The target is a DUF4376 domain-containing protein from Bacteroidales.

Target sequence: MNKAIYTERKTLVKYDDNRYMAYLNEEVIEDYVPEVRDGEEAPEPVTGYAYTGTEPDGGTLIASGDMSRDSLINGIIRSRYSQTEEDAIKTHQIELFKNPDIAKAGDYEAEWEAFNAFRTEAIATVDRWLE

Starting binder sequence: SDAEVEAVLQLIADAIATGEERIEMIEDSDLSEETKEARIAVLEDFIEEAEELLAELEEVVESGDDGDSEIKDAAEDAETKLFNLNQKVVKALQ

This is the structural model for those sequences.
């Protein structure tokens, strides 16, 4: 994973016909001081925006053919979870409800919480981009 | 898809049936009256909430006013809510 810091918010940039470079995992840095050239005065601190992703610039490639809400949300989810992994997590929730005493109950609870949190954040991110 | 929505409707209905079966098992158990009442109350709250989810999703499907993407969004929302209700029950009865 690679982290990069910018002085303006980044959202997404078209990469090719089927992909976007998405800037995810935003962290706000309140007193960020950009590097300056030799002989220049240090600038006043500014708000920085850090992104963590798979690409050197802090971006993450997501599969989406367009900028529709559902396609972008799915693209973000698929960047971490395959459809098979999502289906397995949901099947485990069904099993857990039918039989709460299974040995893997804690693991199934944790994986649902992680998936649901990721999906919720993906929705919030896309809704912010498209507002 | 139509198949996705029908799967979620069935999922909610199955969860309600499971909740009802567990209430019957508790009623027939050797648990103290106090423990029975507490566990049944948790399951009755779950059933009431799940029945509301089912009715709401059925209404969206039947209205015909929403587009296909809106019906799909409603089904995904109901599924997420059901799994969160399931977790709430599992934690309360641990």
């Amino acid at each position: 994973m690679n982290k990069a810091i910018y002085t303006e918010r980044k959202t997404l940039v078209k990469y090719d016909d089927n992909r976007y470079m998405a800037y995810l995992n935003e962290e706000v840095i309140e007193d960020y001081v950009p590097e300056v050239r030799d002989g220049e005065e240090a600038p006043e601190p500014v708000t920085g925006y850090a992104y963590t992703g798979t690409e050197p610039d802090g971006g993450t490639l997501i599969a989406s053919g367009d900028m529709s809400r559902d396609s972008l949300i799915n693209g973000i989810i698929r960047s971490r979870y395959s459809q098979t992994e999502e289906d397995a997590i949901k099947t485990h929730q069904i099993e857990l409800f039918k039989n709460p005493d299974i040995a893997k109950a804690g693991d199934y609870e944790a994986e649902w919480e992680a998936f649901n949190a990721f999906r919720t954040e993906a929705i919030a991110t896309v809704d912010r981009w498209l507002e | 898809s139509d198949a996705e929505v029908e799967a979620v409707l069935q999922l909610i209905a199955d969860a309600i049936a499971t909740g009802e079966e567990r209430i019957e098992m508790i009623e027939d158990s050797d648990l103290s009256e106090e423990t029975k009442e507490a566990r049944i109350a948790v399951l009755e709250d779950f059933i009431e909430e799940a029945e509301e989810l089912l009715a709401e999703l059925e209404e969206v499907v039947e209205s015909g006013d929403d587009g296909d993407s809106e019906i799909k969004d409603a089904a995904e929302d109901a599924e997420t809510k059901l799994f969160n209700l399931n977790q709430k029950v599992v934690k309360a009865l641990q």

Every structure and outcome below comes from computational prediction, not from measurement.

The first candidate swaps Phe83→Tyr in the binder's third helix, which appears, in the prediction, to impair binding severely. Phe83 lies against the target's Lys90, Gln93, Ile94 and Trp112, whereas with tyrosine the binder cannot be placed reliably. Tyrosine adds only a hydroxyl, so the site probably has little room for extra bulk or an unpartnered polar group. The starting design remains the incumbent.

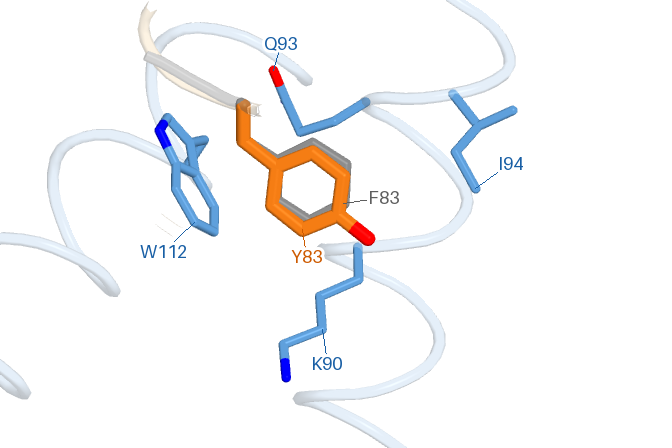
Phe83→Tyr beside the target's Lys90, Gln93, Ile94 and Trp112, with the old side chain gray, the new one orange and target residues blue. Here and below, any dashes link polar atoms that lie close in one sampled model; only those that persist from model to model count as bonds in the text.

Next is Phe83→Trp. Of the two, incumbent and variant, the better predicted binder is the incumbent. Tryptophan reaches the same four target residues, but the binder's Leu11 leaves the target's Ile94, and other contacts shift. The larger ring may fit only by displacing its surroundings.

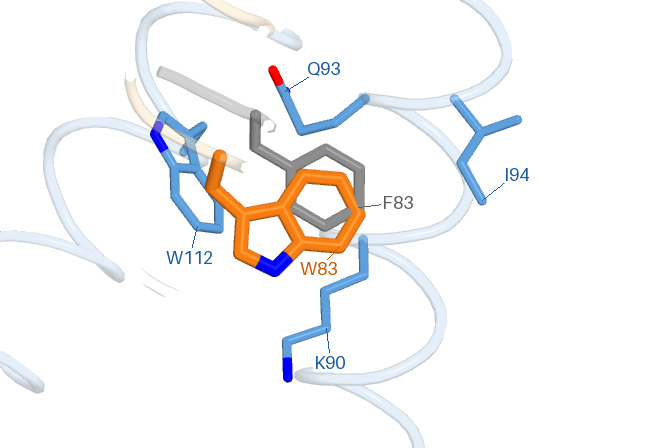
Phe83→Trp with the target's Lys90, Gln93, Ile94 and Trp112.

The third candidate combines Leu11→Met, Glu79→Leu, Val90→Ala and Lys91→Tyr. Judged against the incumbent, its predicted hold is far looser, with no dependable pose. The swaps remove the charges behind two salt bridges, from Glu79 to the target's Lys90 and from Lys91 to its Glu113. They also shrink Val90, which rested on the target's Leu96, Phe97 and Pro100. Any of these losses could matter.

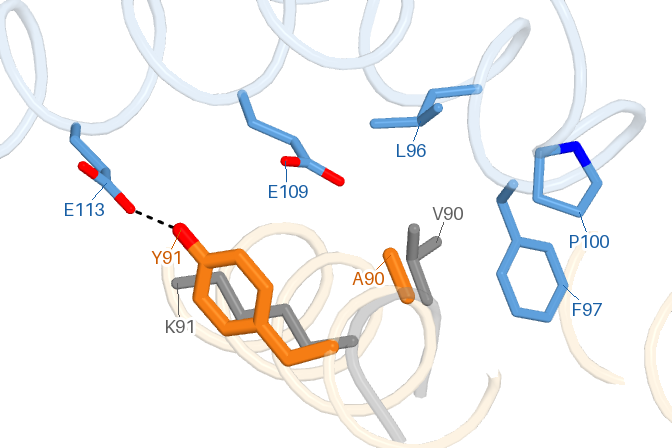
Val90→Ala and Lys91→Tyr with the target's Leu96, Phe97, Pro100, Glu109 and Glu113.

Following Arg22→Tyr, Thr80→Gln, Phe83→Gln and Gln87→Tyr, the binder is expected to bind much less tightly. Its placement is uncertain, so only the old contacts can guide us. Arg22 touched the target's Pro100, and Thr80 hydrogen-bonded to its Arg119. Replacing the Phe83 ring with a polar amide is a plausible cause, though it is not isolated.

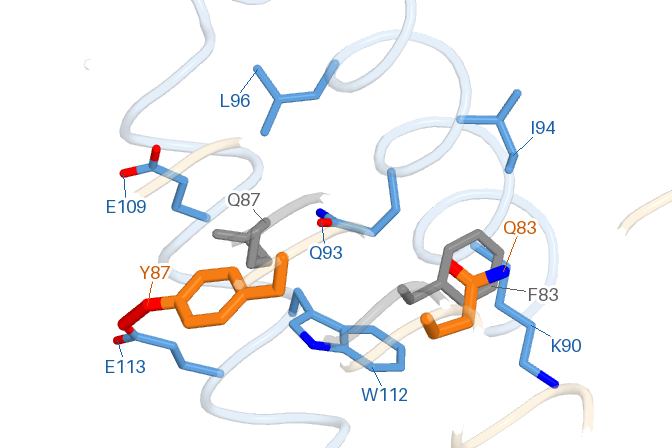
Gln87→Tyr and Phe83→Gln with target residues including Lys90, Ile94, Glu109 and Trp112.

The set Asp73→Ser, Glu79→Asp, Phe83→Ser and Gln94→Glu is predicted to underperform the incumbent by a wide margin, and no trustworthy complex emerges. Serine would leave most of the ring's space empty. Gln94, in the binder's terminal loop, hydrogen-bonded to the target's Glu109, which a glutamate would tend to repel.

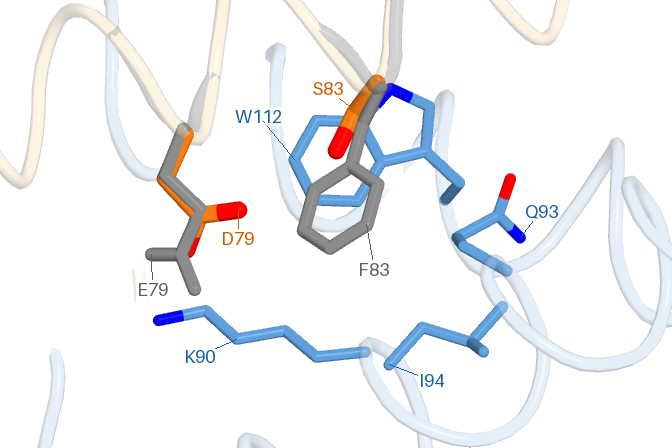
Phe83→Ser and Glu79→Asp, laid onto the incumbent's pose, with the target's Lys90, Gln93, Ile94 and Trp112.

For the variant with Phe83→Glu, Gln87→Asn, Val89→Ala and Lys91→Asp, the modelled interface binds far worse and has no settled arrangement. Burying a carboxylate in place of a ring is usually costly. Shortening Val89 may also uncover the target's Phe97, while Asp91 would bring a like charge toward its Glu113.

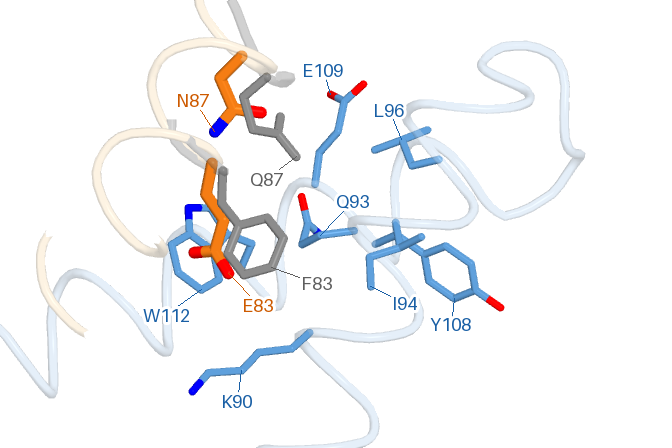
Phe83→Glu and Gln87→Asn, laid onto the incumbent's pose, with target residues including Lys90, Ile94, Glu109 and Trp112.

Together, Glu79→Asp, Phe83→Glu, Asn86→Val and Val90→Trp appear to impair predicted binding heavily. Asn86 and Val90 both touched the target's Phe97, but without a credible pose we cannot tell how their replacements sit. The charge at binder position 83 is again a suspect.

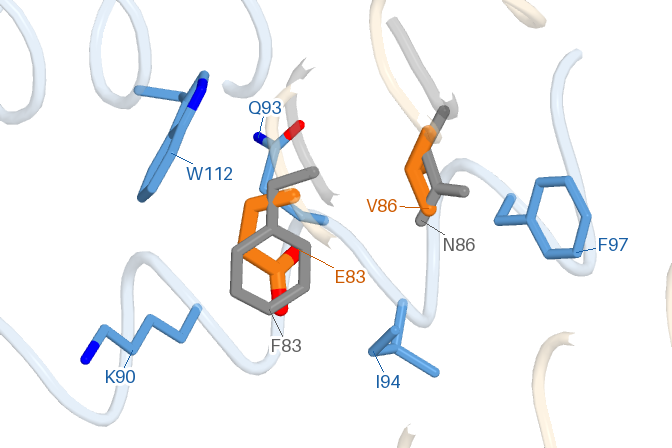
Phe83→Glu and Asn86→Val with the target's Lys90, Gln93, Ile94, Phe97 and Trp112.

Now consider Asn86→Met, in the third helix. Between this variant and the incumbent, the better predicted binder is the variant. Asparagine touched only the target's Phe97, while methionine reaches both Phe97 and Ile94. A flexible, nonpolar chain plausibly suits these greasy neighbors better than a short amide. Elsewhere, the binder's Phe83 loses touch with Ile94, and its Arg22 gains a hydrogen bond to the backbone of Phe97. This candidate becomes the incumbent.

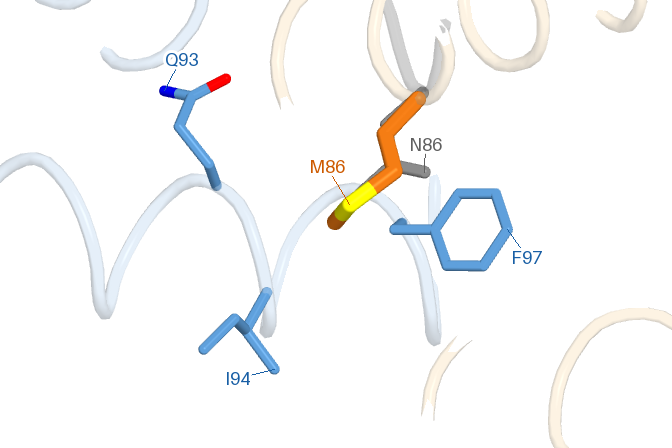
Asn86→Met with the target's Gln93, Ile94 and Phe97.

With Leu11→Phe, Arg22→Leu, Ser69→Pro and Asp77→Glu, the predicted hold is neither appreciably firmer nor looser than the incumbent's. In the first helix, Phe11 keeps the contact with the target's Ile94. Leu22 gives up arginine's backbone hydrogen bond and its contact with the target's Pro100, and leans on Phe97 instead. Binder positions 69 and 77 only grazed the target to begin with. The incumbent stays.

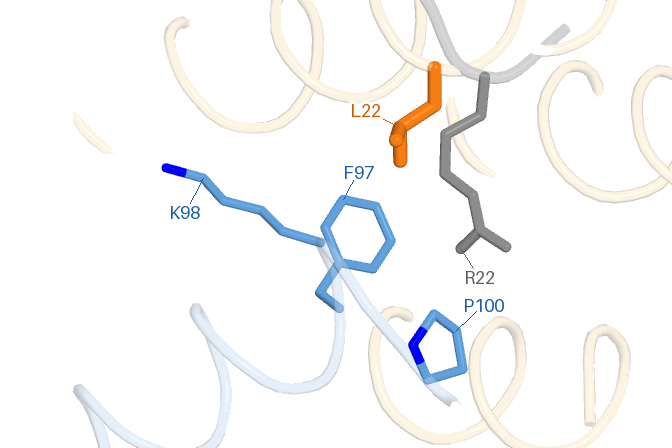
Arg22→Leu with the target's Phe97, Lys98 and Pro100.

After Phe83→Gln, Asn84→Val, Met86→Phe and Lys91→Gln, the binder is expected to bind far less tightly, and its position is unresolved. Besides losing the ring at 83, it can no longer make Asn84's hydrogen bond to the target's Trp112 or Lys91's salt bridge. Phenylalanine at 86 cannot be judged separately in such company.

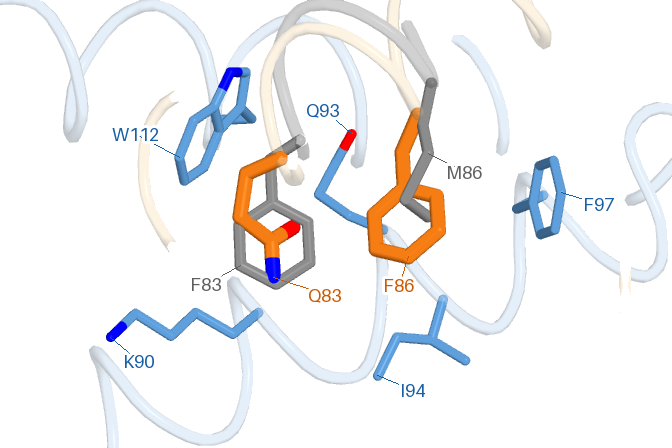
Phe83→Gln and Met86→Phe with the target's Lys90, Gln93, Ile94, Phe97 and Trp112.

The set Asp73→Ser, Asp77→Glu, Thr80→Tyr and Leu93→Tyr is predicted to outperform the incumbent. Thr80 touched the target's Trp112 and hydrogen-bonded to its Arg119. Tyr80 spreads across the target's Lys90, Trp112, Phe115 and Arg119 and hydrogen-bonds to its Glu86, so both ring and hydroxyl find partners. Ser73 removes a negative charge near the target's Asp70, at the price of a salt bridge to its Arg69. Glu77 makes no lasting contact, and Tyr93 just brushes the target's Pro100. Tyr80 looks the likeliest contributor, but it is not tested alone. All four swaps carry forward.

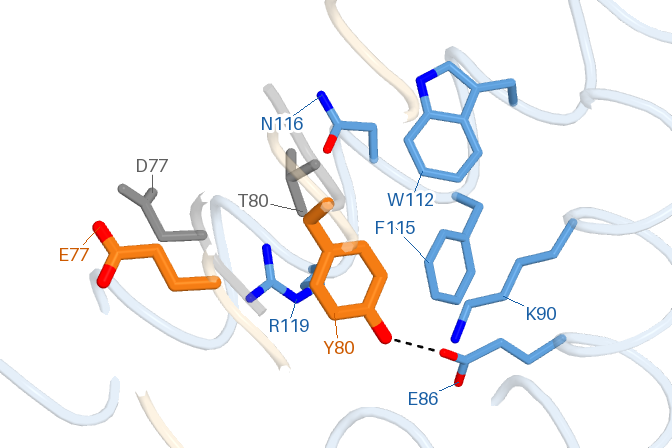
Thr80→Tyr and Asp77→Glu with the target's Glu86, Lys90, Trp112, Phe115, Asn116 and Arg119.

For the Ser69→Lys, Ser73→Leu, Glu79→Lys and Phe83→Trp variant, the modelled interface binds much worse. Lys79 turns a salt bridge with the target's Lys90 into a meeting of two positive charges. Trp83 keeps the ring's contacts and adds a hydrogen bond to the backbone of Lys90, but the binder's Met86 loses the target's Ile94. Repulsion and crowding may both contribute.

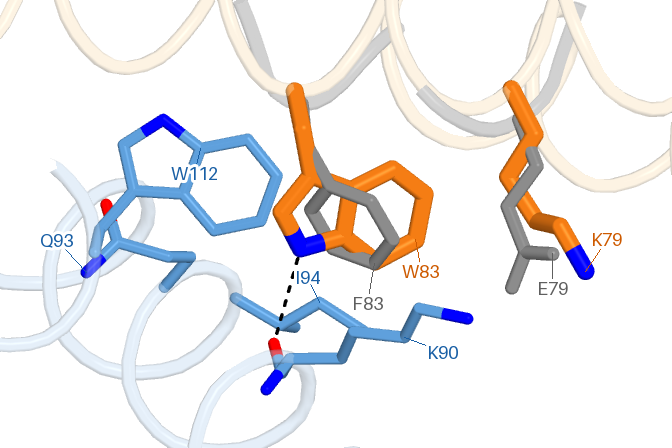
Phe83→Trp and Glu79→Lys with the target's Lys90, Gln93, Ile94 and Trp112.

The combination Phe46→Trp, Ser73→Arg, Glu79→Lys and Lys91→Arg appears to impair computed binding sharply. Trp46, in the second helix, still meets the target's Phe97, and Arg91 preserves the salt bridge to its Glu113. However, Arg73 now faces the target's Arg69 and Lys79 its Lys90, while Met86 again slips off Ile94. The two like-charge pairings offer the simplest explanation, even with Phe83 intact.

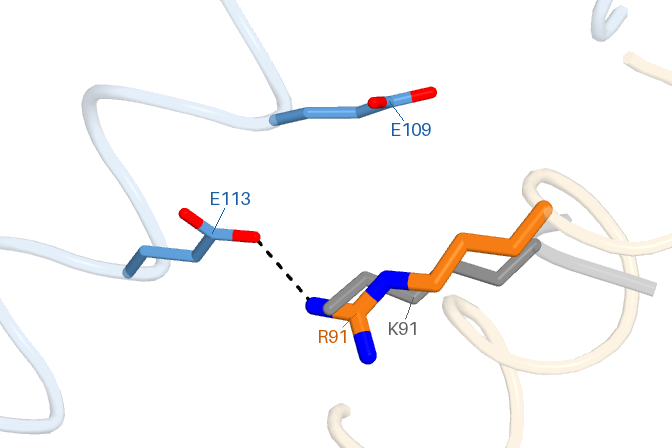
Lys91→Arg with the target's Glu109 and Glu113.

Another candidate carries Ser73→Asp, Tyr80→Thr, Asn84→Asp and Gln87→Gly. Of the two designs, the incumbent is the better predicted binder by far. Thr80 trades tyrosine's broad footprint for a hydrogen bond to the target's Arg119, and Asp73 returns to the mixed charges of the target's Arg69 and Asp70. Asp84 keeps the hydrogen bond to the target's Trp112, but Gly87 loses contact with that residue and may destabilize the helix. The result fits a useful role for Tyr80 without proving it.

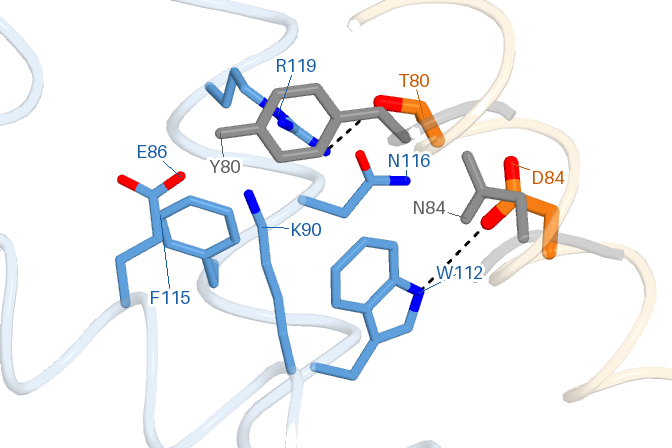
Tyr80→Thr and Asn84→Asp with the target's Glu86, Lys90, Trp112, Phe115, Asn116 and Arg119.

Next come Val61→Ala, Leu82→Met, Gln87→Ala and Gln94→His. Measured against the incumbent's predicted hold, this variant's is firmer. His94 retains the hydrogen bond to the target's Glu109, and also rests on its Pro100 and hydrogen-bonds to that residue's backbone. The neighboring Tyr93 now settles onto the target's Pro100 and Asp101, with a hydrogen bond to the latter. Ala87 only skims the target's Trp112, and binder positions 61 and 82 make no persistent contact. A better grip on the target's loop may explain the gain, though the swaps are not separated. This is the new incumbent.

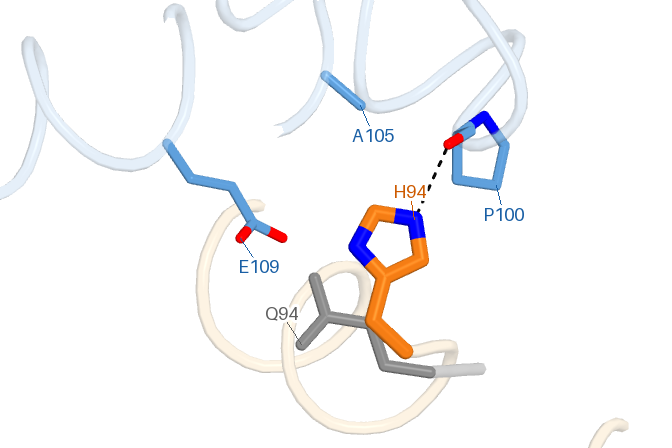
Gln94→His with the target's Pro100, Ala105 and Glu109.

Following Glu79→Leu, Phe83→Asp, Asn84→Pro and Met86→Leu, the binder is expected to bind far less tightly, with no convincing pose. The salt-bridging acid is gone, and a charge replaces the central ring. Proline also tends to break helices, and cannot supply Asn84's hydrogen bonds to the target's Trp112 and Asn116.

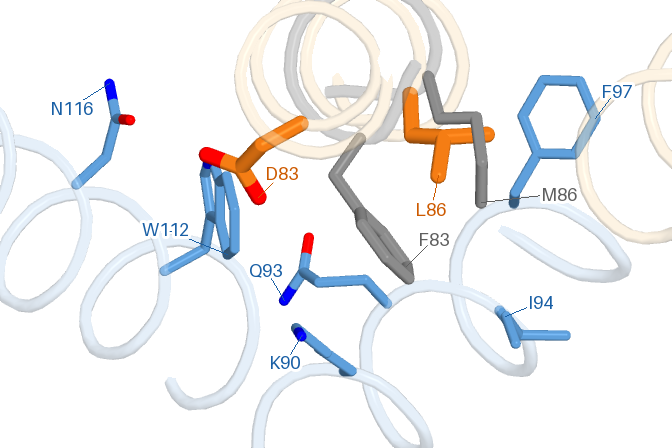
Phe83→Asp and Met86→Leu, laid onto the incumbent's pose, with target residues including Ile94, Phe97, Trp112 and Asn116.

On its own, Arg22→Leu is predicted to roughly match the incumbent. Leucine exchanges the hydrogen bond to the backbone of the target's Phe97 and the contact with its Pro100 for packing against Phe97 and Lys98. Elsewhere, the binder's Glu77 gains a salt bridge to the target's Arg119, while Tyr93 and Met86 lose contacts. The gains and losses seem to cancel, and Arg22 stays.

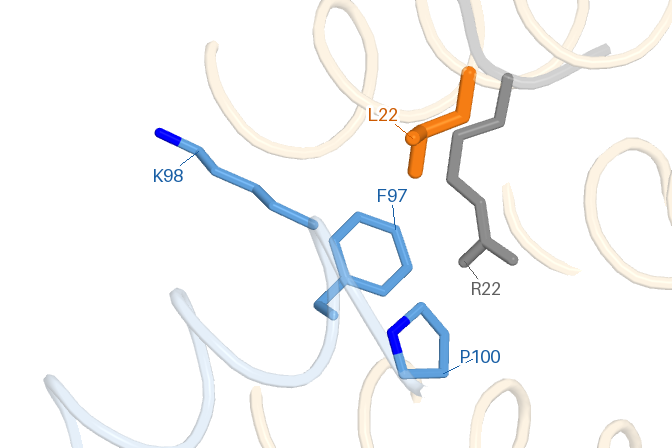
Arg22→Leu with the target's Phe97, Lys98 and Pro100.

The best design overall is the incumbent that introduced His94. It is predicted to bind far better than the start, with a confidently modelled interface, and carries Val61→Ala, Asp73→Ser, Asp77→Glu, Thr80→Tyr, Leu82→Met, Asn86→Met, Gln87→Ala, Leu93→Tyr and Gln94→His.

Final binder sequence: SDAEVEAVLQLIADAIATGEERIEMIEDSDLSEETKEARIAVLEDFIEEAEELLAELEEVAESGDDGDSEIKSAAEEAEYKMFNLMAKVVKAYH

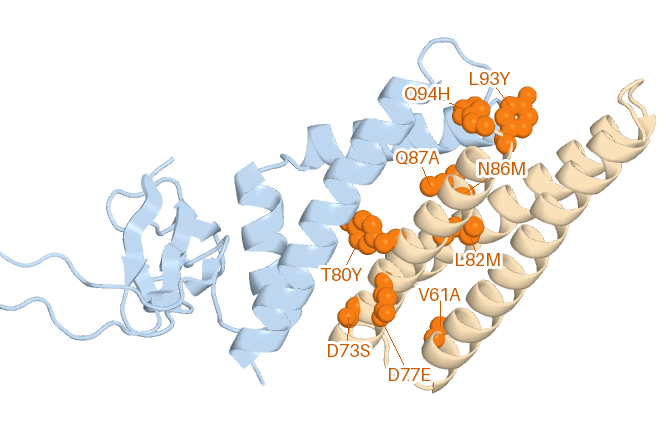
The whole final complex, with the target pale blue, the binder pale orange and side chains that differ from the start as orange spheres.

The predictions favor a binder whose third helix carries the interface, centered on phenylalanine at position 83 against the target's Lys90, Gln93, Ile94 and Trp112. Every candidate that replaces it fares worse, even with another aromatic. They also favor methionine at 86, the only improvement traced to a single swap, which joins the binder's Thr18, Phe46 and Val89 around the target's Phe97.

With less certainty, since these swaps come in groups, they favor rings that can also hydrogen-bond: tyrosine at 80 by the target's Glu86 and Phe115, and tyrosine at 93 and histidine at 94 along its Pro100 loop. The best design also has an acid at 79 facing the target's Lys90, asparagine at 84 for its Trp112 and Asn116, and a small neutral residue at 73. Binder position 22 accepts arginine or leucine. The predictions argue against polar, charged or oversized side chains at 83 and, more tentatively, against positive charges at 73 and 79 or glycine and proline within the binding stretch of the helix.